# Substitutions in a minibinder against an ArnR1-like winged helix-turn-helix protein

The target is an archaeal ArnR1-like winged helix-turn-helix domain-containing protein.

Target sequence: MSNQVFYLPEEAKSALILLSQMSRGERLKNIVKRLERSHRPWTCGKAEMTPEETIEWLVDRGLATMTKAGWVEITTEGRKLVQKIWIEVHKQKTT

Starting binder sequence: SLEAERRIFEAASKEMSAFVDKALEDLKSGEIPVSPEGLDQIAKGMREILKEVGEELVKQGFSRELVKDVLDEVYPRYMLKLFQ

Computed backbone of the complex, before any changes:
């Protein structure tokens, strides 16, 4: 049975969850460093996008914003998507 | 020092692991709702646990700055487990 209506690449899911845990924006270079050091799929060598490409992917879809100075922040739409992912994860476990 | 960082990480991870395991059980039993409010409830509890652990570690003599740095790495690690 095929999955889901709301597919995200694994890279995008990891990055969006990280951004959702920040109370304010953060420098792109710091986000990239944390993703590469501590987050799948970068830590296991399975990533198809770099962290930079992943942040651009999120910005292109309105899930994050980035200033010219490289400040990245999750959007309201991005936060809602994180909540939806979490709910779907746990509803699947109860059925 | 490296040893101090490890001890802080281990102490915080032990408390956080226990909290997250209980939270996952409560989600299955329905004691915590599967909703945005339920996620917020868990996140608040995680922050309270780390605040308490951090205050105890500082009381034991660890640097406040070092404790904060290590705990800032622990929180997202366990938050991500809630999505698995």

All structures and binding outcomes here are computed, and none comes from an experiment.

## The surface around target W86 and H90

The V34K substitution sends computed binding sharply down from the parent, meaning the best design so far. In a binder loop, V34 rests against target I87 and H90, whereas the lysine mutant cannot be placed reliably on the target. A long, charged side chain probably suits this largely nonpolar contact poorly, and V34 stays.

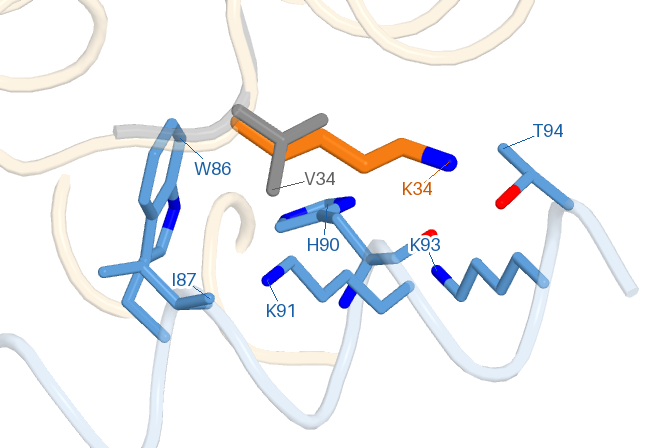
V34K is overlaid on the parent's pose near target W86, I87 and H90, with the old side chain gray, the new one orange and target residues blue. These views use one predicted model apiece and draw its polar contacts as dashes; some don't hold up in repeat predictions, and the text doesn't count them.

L39V is predicted to be severely damaging. L39, in binder helix 2, lies against target W86, and with valine the model finds no dependable binding mode. Valine is also nonpolar, so its shorter reach or weaker preference for helices may be responsible. The parent keeps leucine.

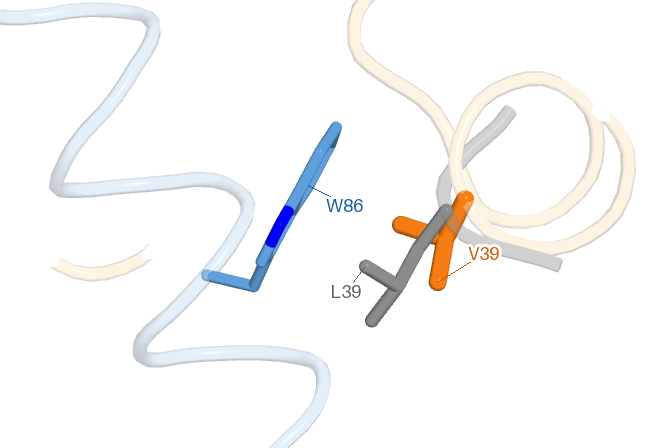
L39V is shown beside target W86.

The L27Y mutant is far inferior by the score and is dropped. From binder helix 1, L27 contacts target W86 and H90; with tyrosine, the arrangement of the complex becomes uncertain. The larger ring and its hydroxyl may not fit beside these target side chains.

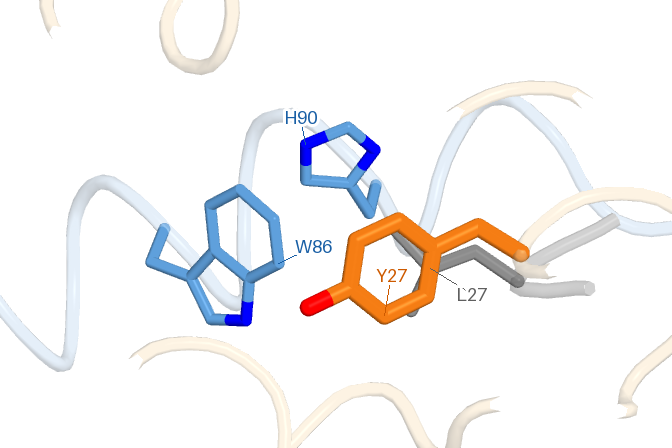
L27Y is shown with target W86 and H90.

With L82P, computed binding goes down steeply. The backbone of L82, in binder helix 3, hydrogen-bonds to target W86 and H90, while the mutant has no trustworthy docking position. Proline lacks an amide hydrogen and restricts the backbone, so it plausibly distorts the helix end that makes these bonds. L82 is retained.

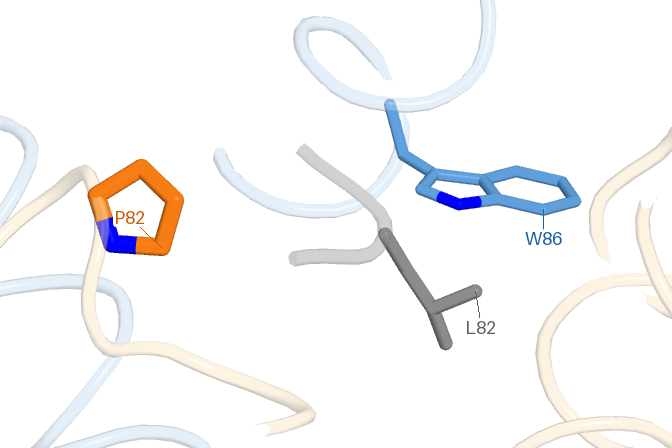
L82P is overlaid on the parent's pose next to target W86.

## Binder helix 3 opposite target L18, Q21 and R34

Y75F is predicted to be advantageous, and this mutant becomes the parent. Removing the hydroxyl from this helix 3 residue costs a hydrogen bond to target Q21, but the ring stays against that residue. Elsewhere, binder E73 gains a salt bridge with target R37. The hydrogen bond appears dispensable, and the benefit may come from a shift in how the helix sits.

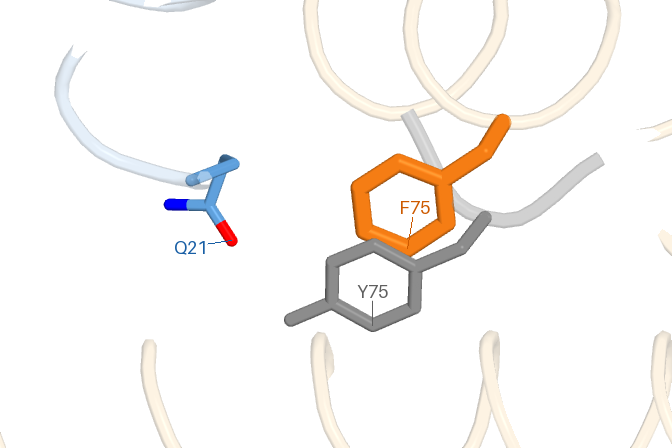
Y75F is shown beside target Q21.

M79I raises computed binding by a large margin and is carried forward. Both side chains contact target Q21 from helix 3. Binder L80 gains contact with target L18, while binder P76 and L80 leave target H39 and binder P36 leaves target I87. The shorter, stiffer isoleucine may seat the helix more favorably, although the contacts do not explain the size of the gain.

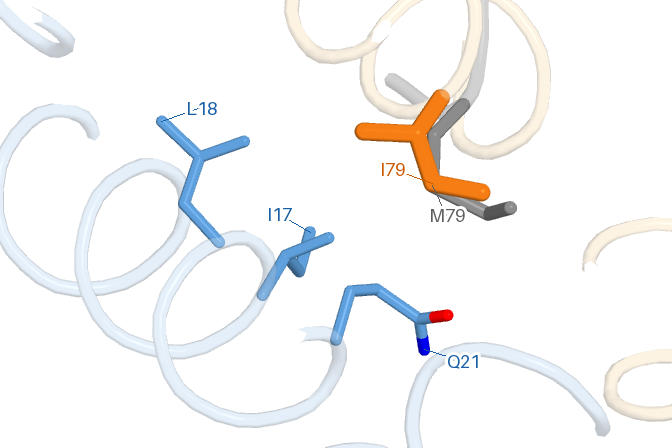
M79I is shown with target I17, L18 and Q21.

The P76D mutant is superior by the score and replaces the parent. Proline at this helix 3 position touches target L18; aspartate keeps that contact, reaches target S38 and forms a salt bridge with target R34. Binder E5 and D69 also gain salt bridges with target R37 and K33, respectively, and binder D72 meets target R34. An acid probably suits this basic stretch of the target, and removing a proline from the helix may help too.

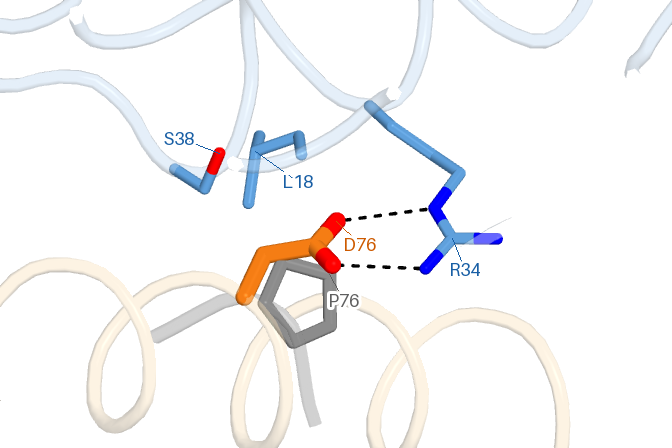
P76D is shown among target L18, R34 and S38.

At the same position, D76W brings computed binding down. Tryptophan spreads over target L18, Q21, M22 and R34 but cannot form the salt bridge to R34, which pairs with binder D72 instead. Binder R47 loses its hydrogen bond to target Q21, and binder D69 its salt bridge to target K33. Matching charge seems to matter more here than covering surface, and D76 stays.

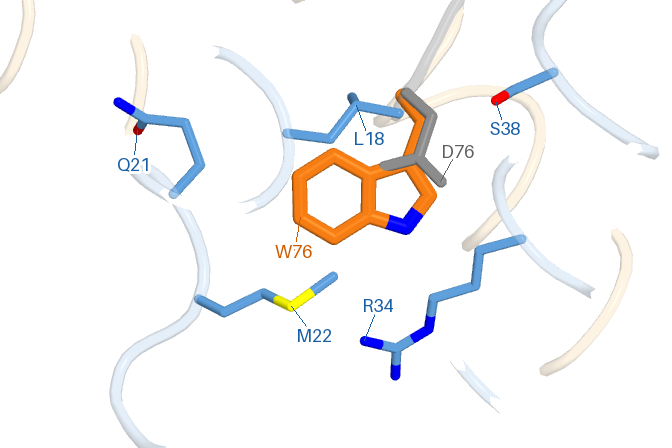
D76W is shown with target L18, Q21, M22, R34 and S38.

## The start of binder helix 2 near target Q83 and W86

S35T is predicted to be tolerated, with no clear gain, so serine remains. Either residue at this binder loop position hydrogen-bonds to target W86 through its backbone, which probably explains why an added methyl group matters little.

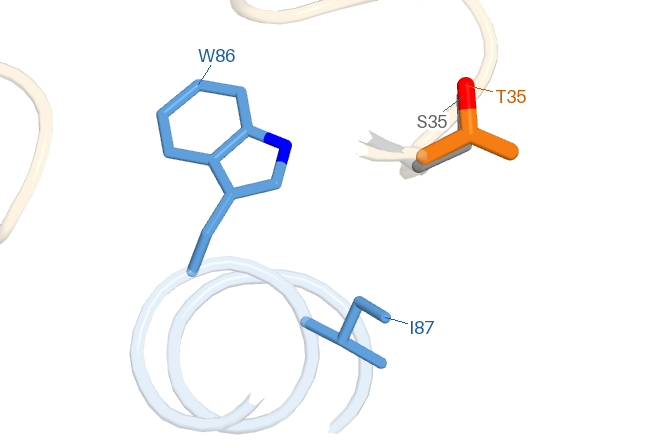
S35T is shown near target W86 and I87.

P36T leaves computed binding about level and is not adopted. P36 opens binder helix 2 and leans on target Q83, which threonine only grazes. That contact appears to contribute little.

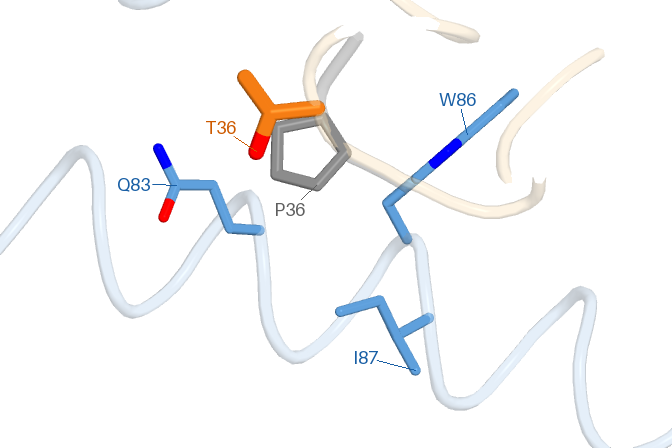
P36T is shown with target Q83, W86 and I87.

## Binder position 83 between target I17 and W86

The F83D mutant is greatly inferior by the score. Near the end of binder helix 3, F83 sits among target I17, V82, I85 and W86, of which aspartate retains only I17. Binder S35 and I42 also lose their interactions with target W86, and binder E73 its packing against target R37, though binder Q84 gains a backbone hydrogen bond to target K93. A small, charged group likely leaves this hydrophobic site unfilled, and F83 is kept.

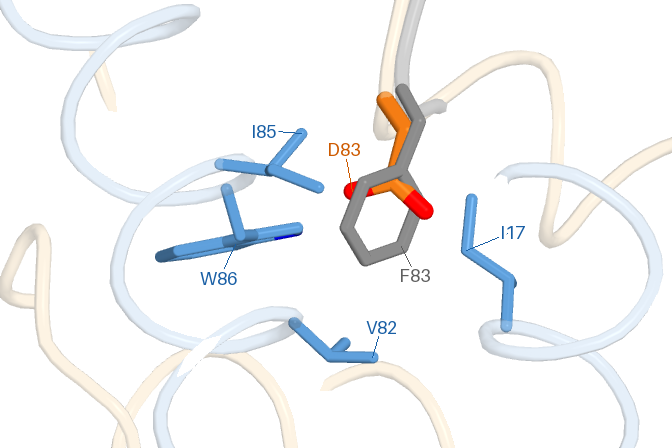
F83D is shown among target I17, V82, I85 and W86.

F83R is predicted to be highly damaging and is discarded. Arginine still contacts target I17 and I85 and adds a salt bridge to target E10 and a hydrogen bond to target S14. However, it loses target V82 and W86 and lies against the similarly charged target K13. Since either charge fares badly, the site appears to need nonpolar bulk that new polar bonds do not replace.

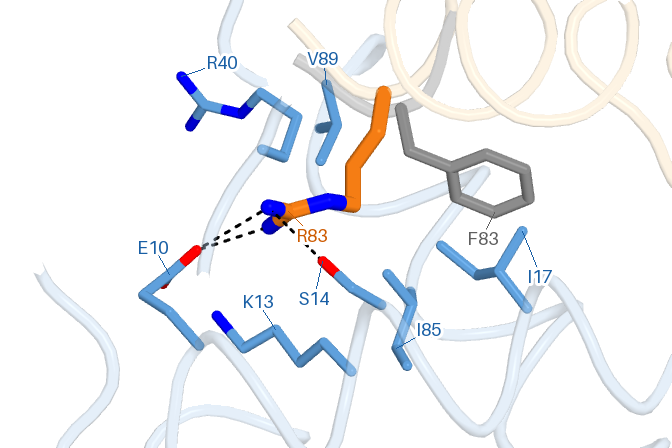
F83R is shown with target E10, K13, S14, I17 and I85.

## Contacts along the target's N- and C-terminal helices

With L27I, computed binding is essentially unchanged, and the parent stands. Isoleucine preserves leucine's contacts with target W86 and H90, and binder Q84 gains a backbone hydrogen bond to target K93. Set beside L27Y, which was made in an earlier parent, this suggests that the position accepts aliphatic side chains of about leucine's size.

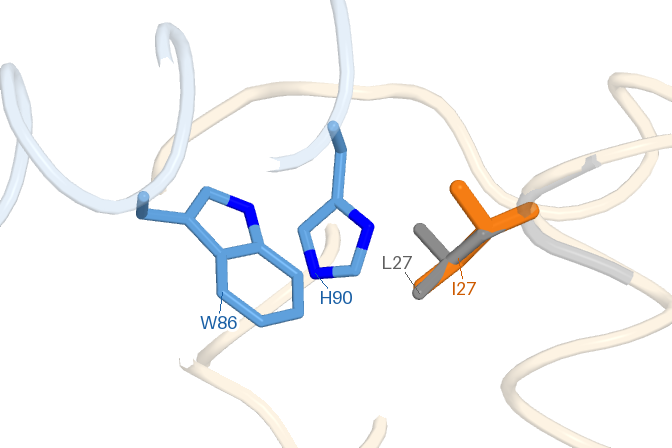
L27I is shown beside target W86 and H90.

The P36H mutant is equivalent to the parent by the score and is not carried forward. Histidine lies against target Q83, as proline does. Together with P36T, this points to a position that is permissive in both size and polarity.

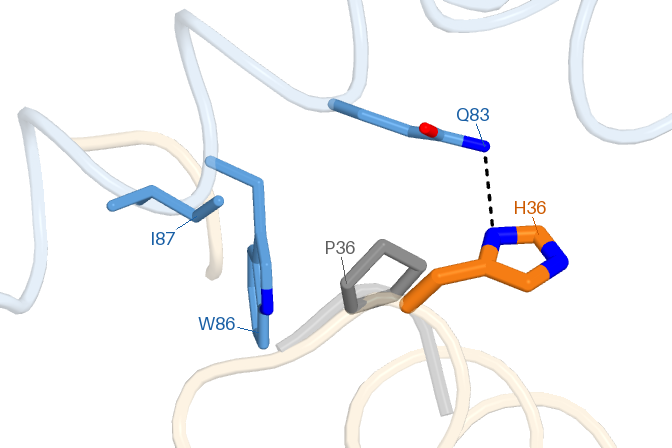
P36H is shown near target Q83, W86 and I87.

L80P makes computed binding go down, so leucine stays. In binder helix 3, L80 contacts target S14, I17 and L18, whereas proline merely brushes target H39. Binder E5 loses its salt bridge to target R37, and binder S35 and I42 disengage from target W86. In exchange, binder P36 and D76 reach target I87 and H39, respectively, and the binder L82 backbone bonds to target W86. Lost nonpolar packing and a disturbed helix are both plausible causes.

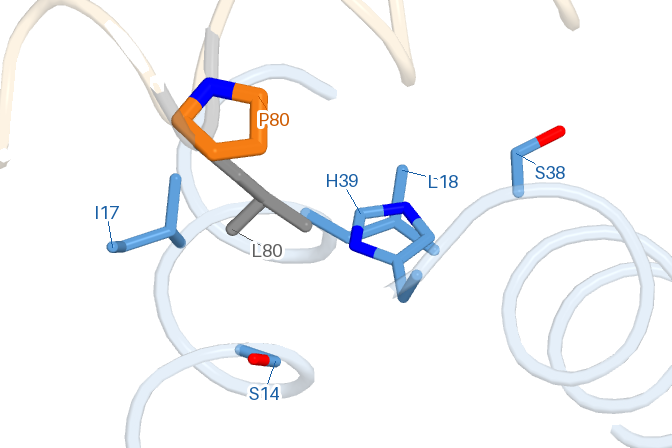
L80P is shown with target S14, I17, L18, S38 and H39.

K28G is predicted to be tolerated but brings no advantage and is left out. K28, in binder helix 1, makes only glancing contact with target K93 and T94, and glycine just skims T94. The lysine side chain seems peripheral to the interface.

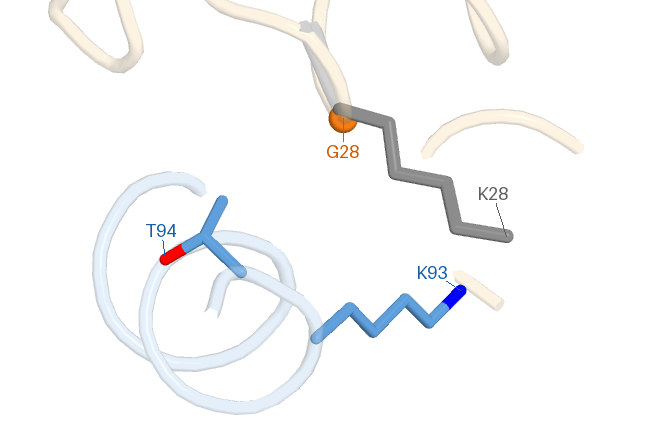
K28G is shown near target K93 and T94.

## The whole interface

The best design overall is Y75F/P76D/M79I, which is far superior to the start by the score and has a confidently predicted interface.

Final binder sequence: SLEAERRIFEAASKEMSAFVDKALEDLKSGEIPVSPEGLDQIAKGMREILKEVGEELVKQGFSRELVKDVLDEVFDRYILKLFQ

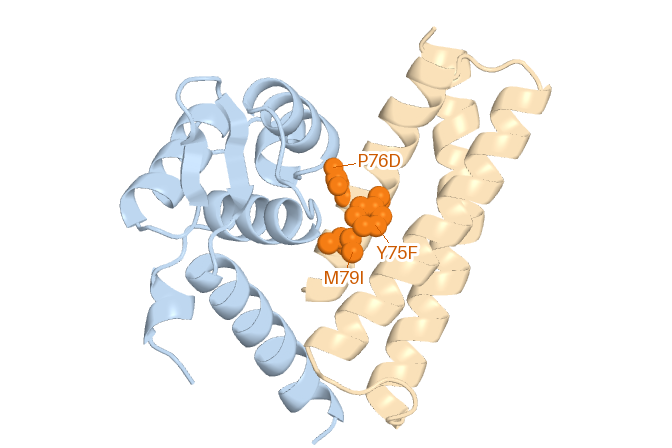
The final complex is shown with the target pale blue, the binder pale orange and the Y75F/P76D/M79I side chains as orange spheres.

The predictions favor a binder that surrounds target W86 and its neighbors with well-fitted nonpolar side chains. Binder F83 supplies a large hydrophobic group between target I17, V82, I85 and W86. On the binder, position 27 takes leucine or isoleucine, position 39 prefers leucine to valine, and position 34 prefers valine to lysine. The backbones of binder S35 and L82 add hydrogen bonds to target W86 and H90, respectively.

Along binder helix 3, the predictions favor phenylalanine at 75 and isoleucine at 79 against target Q21, and leucine at 80 against target S14, I17 and L18. Aspartate is preferred at 76, where it pairs with target R34 alongside other binder acids that meet target K33 and R37. Binder positions 28, 35 and 36 accept the substitutions tried without predicted benefit. The binder changes to avoid are charge at 83, lysine at 34, a shorter side chain at 39, bulky aromatics at 27 or 76, and proline at 80 or 82.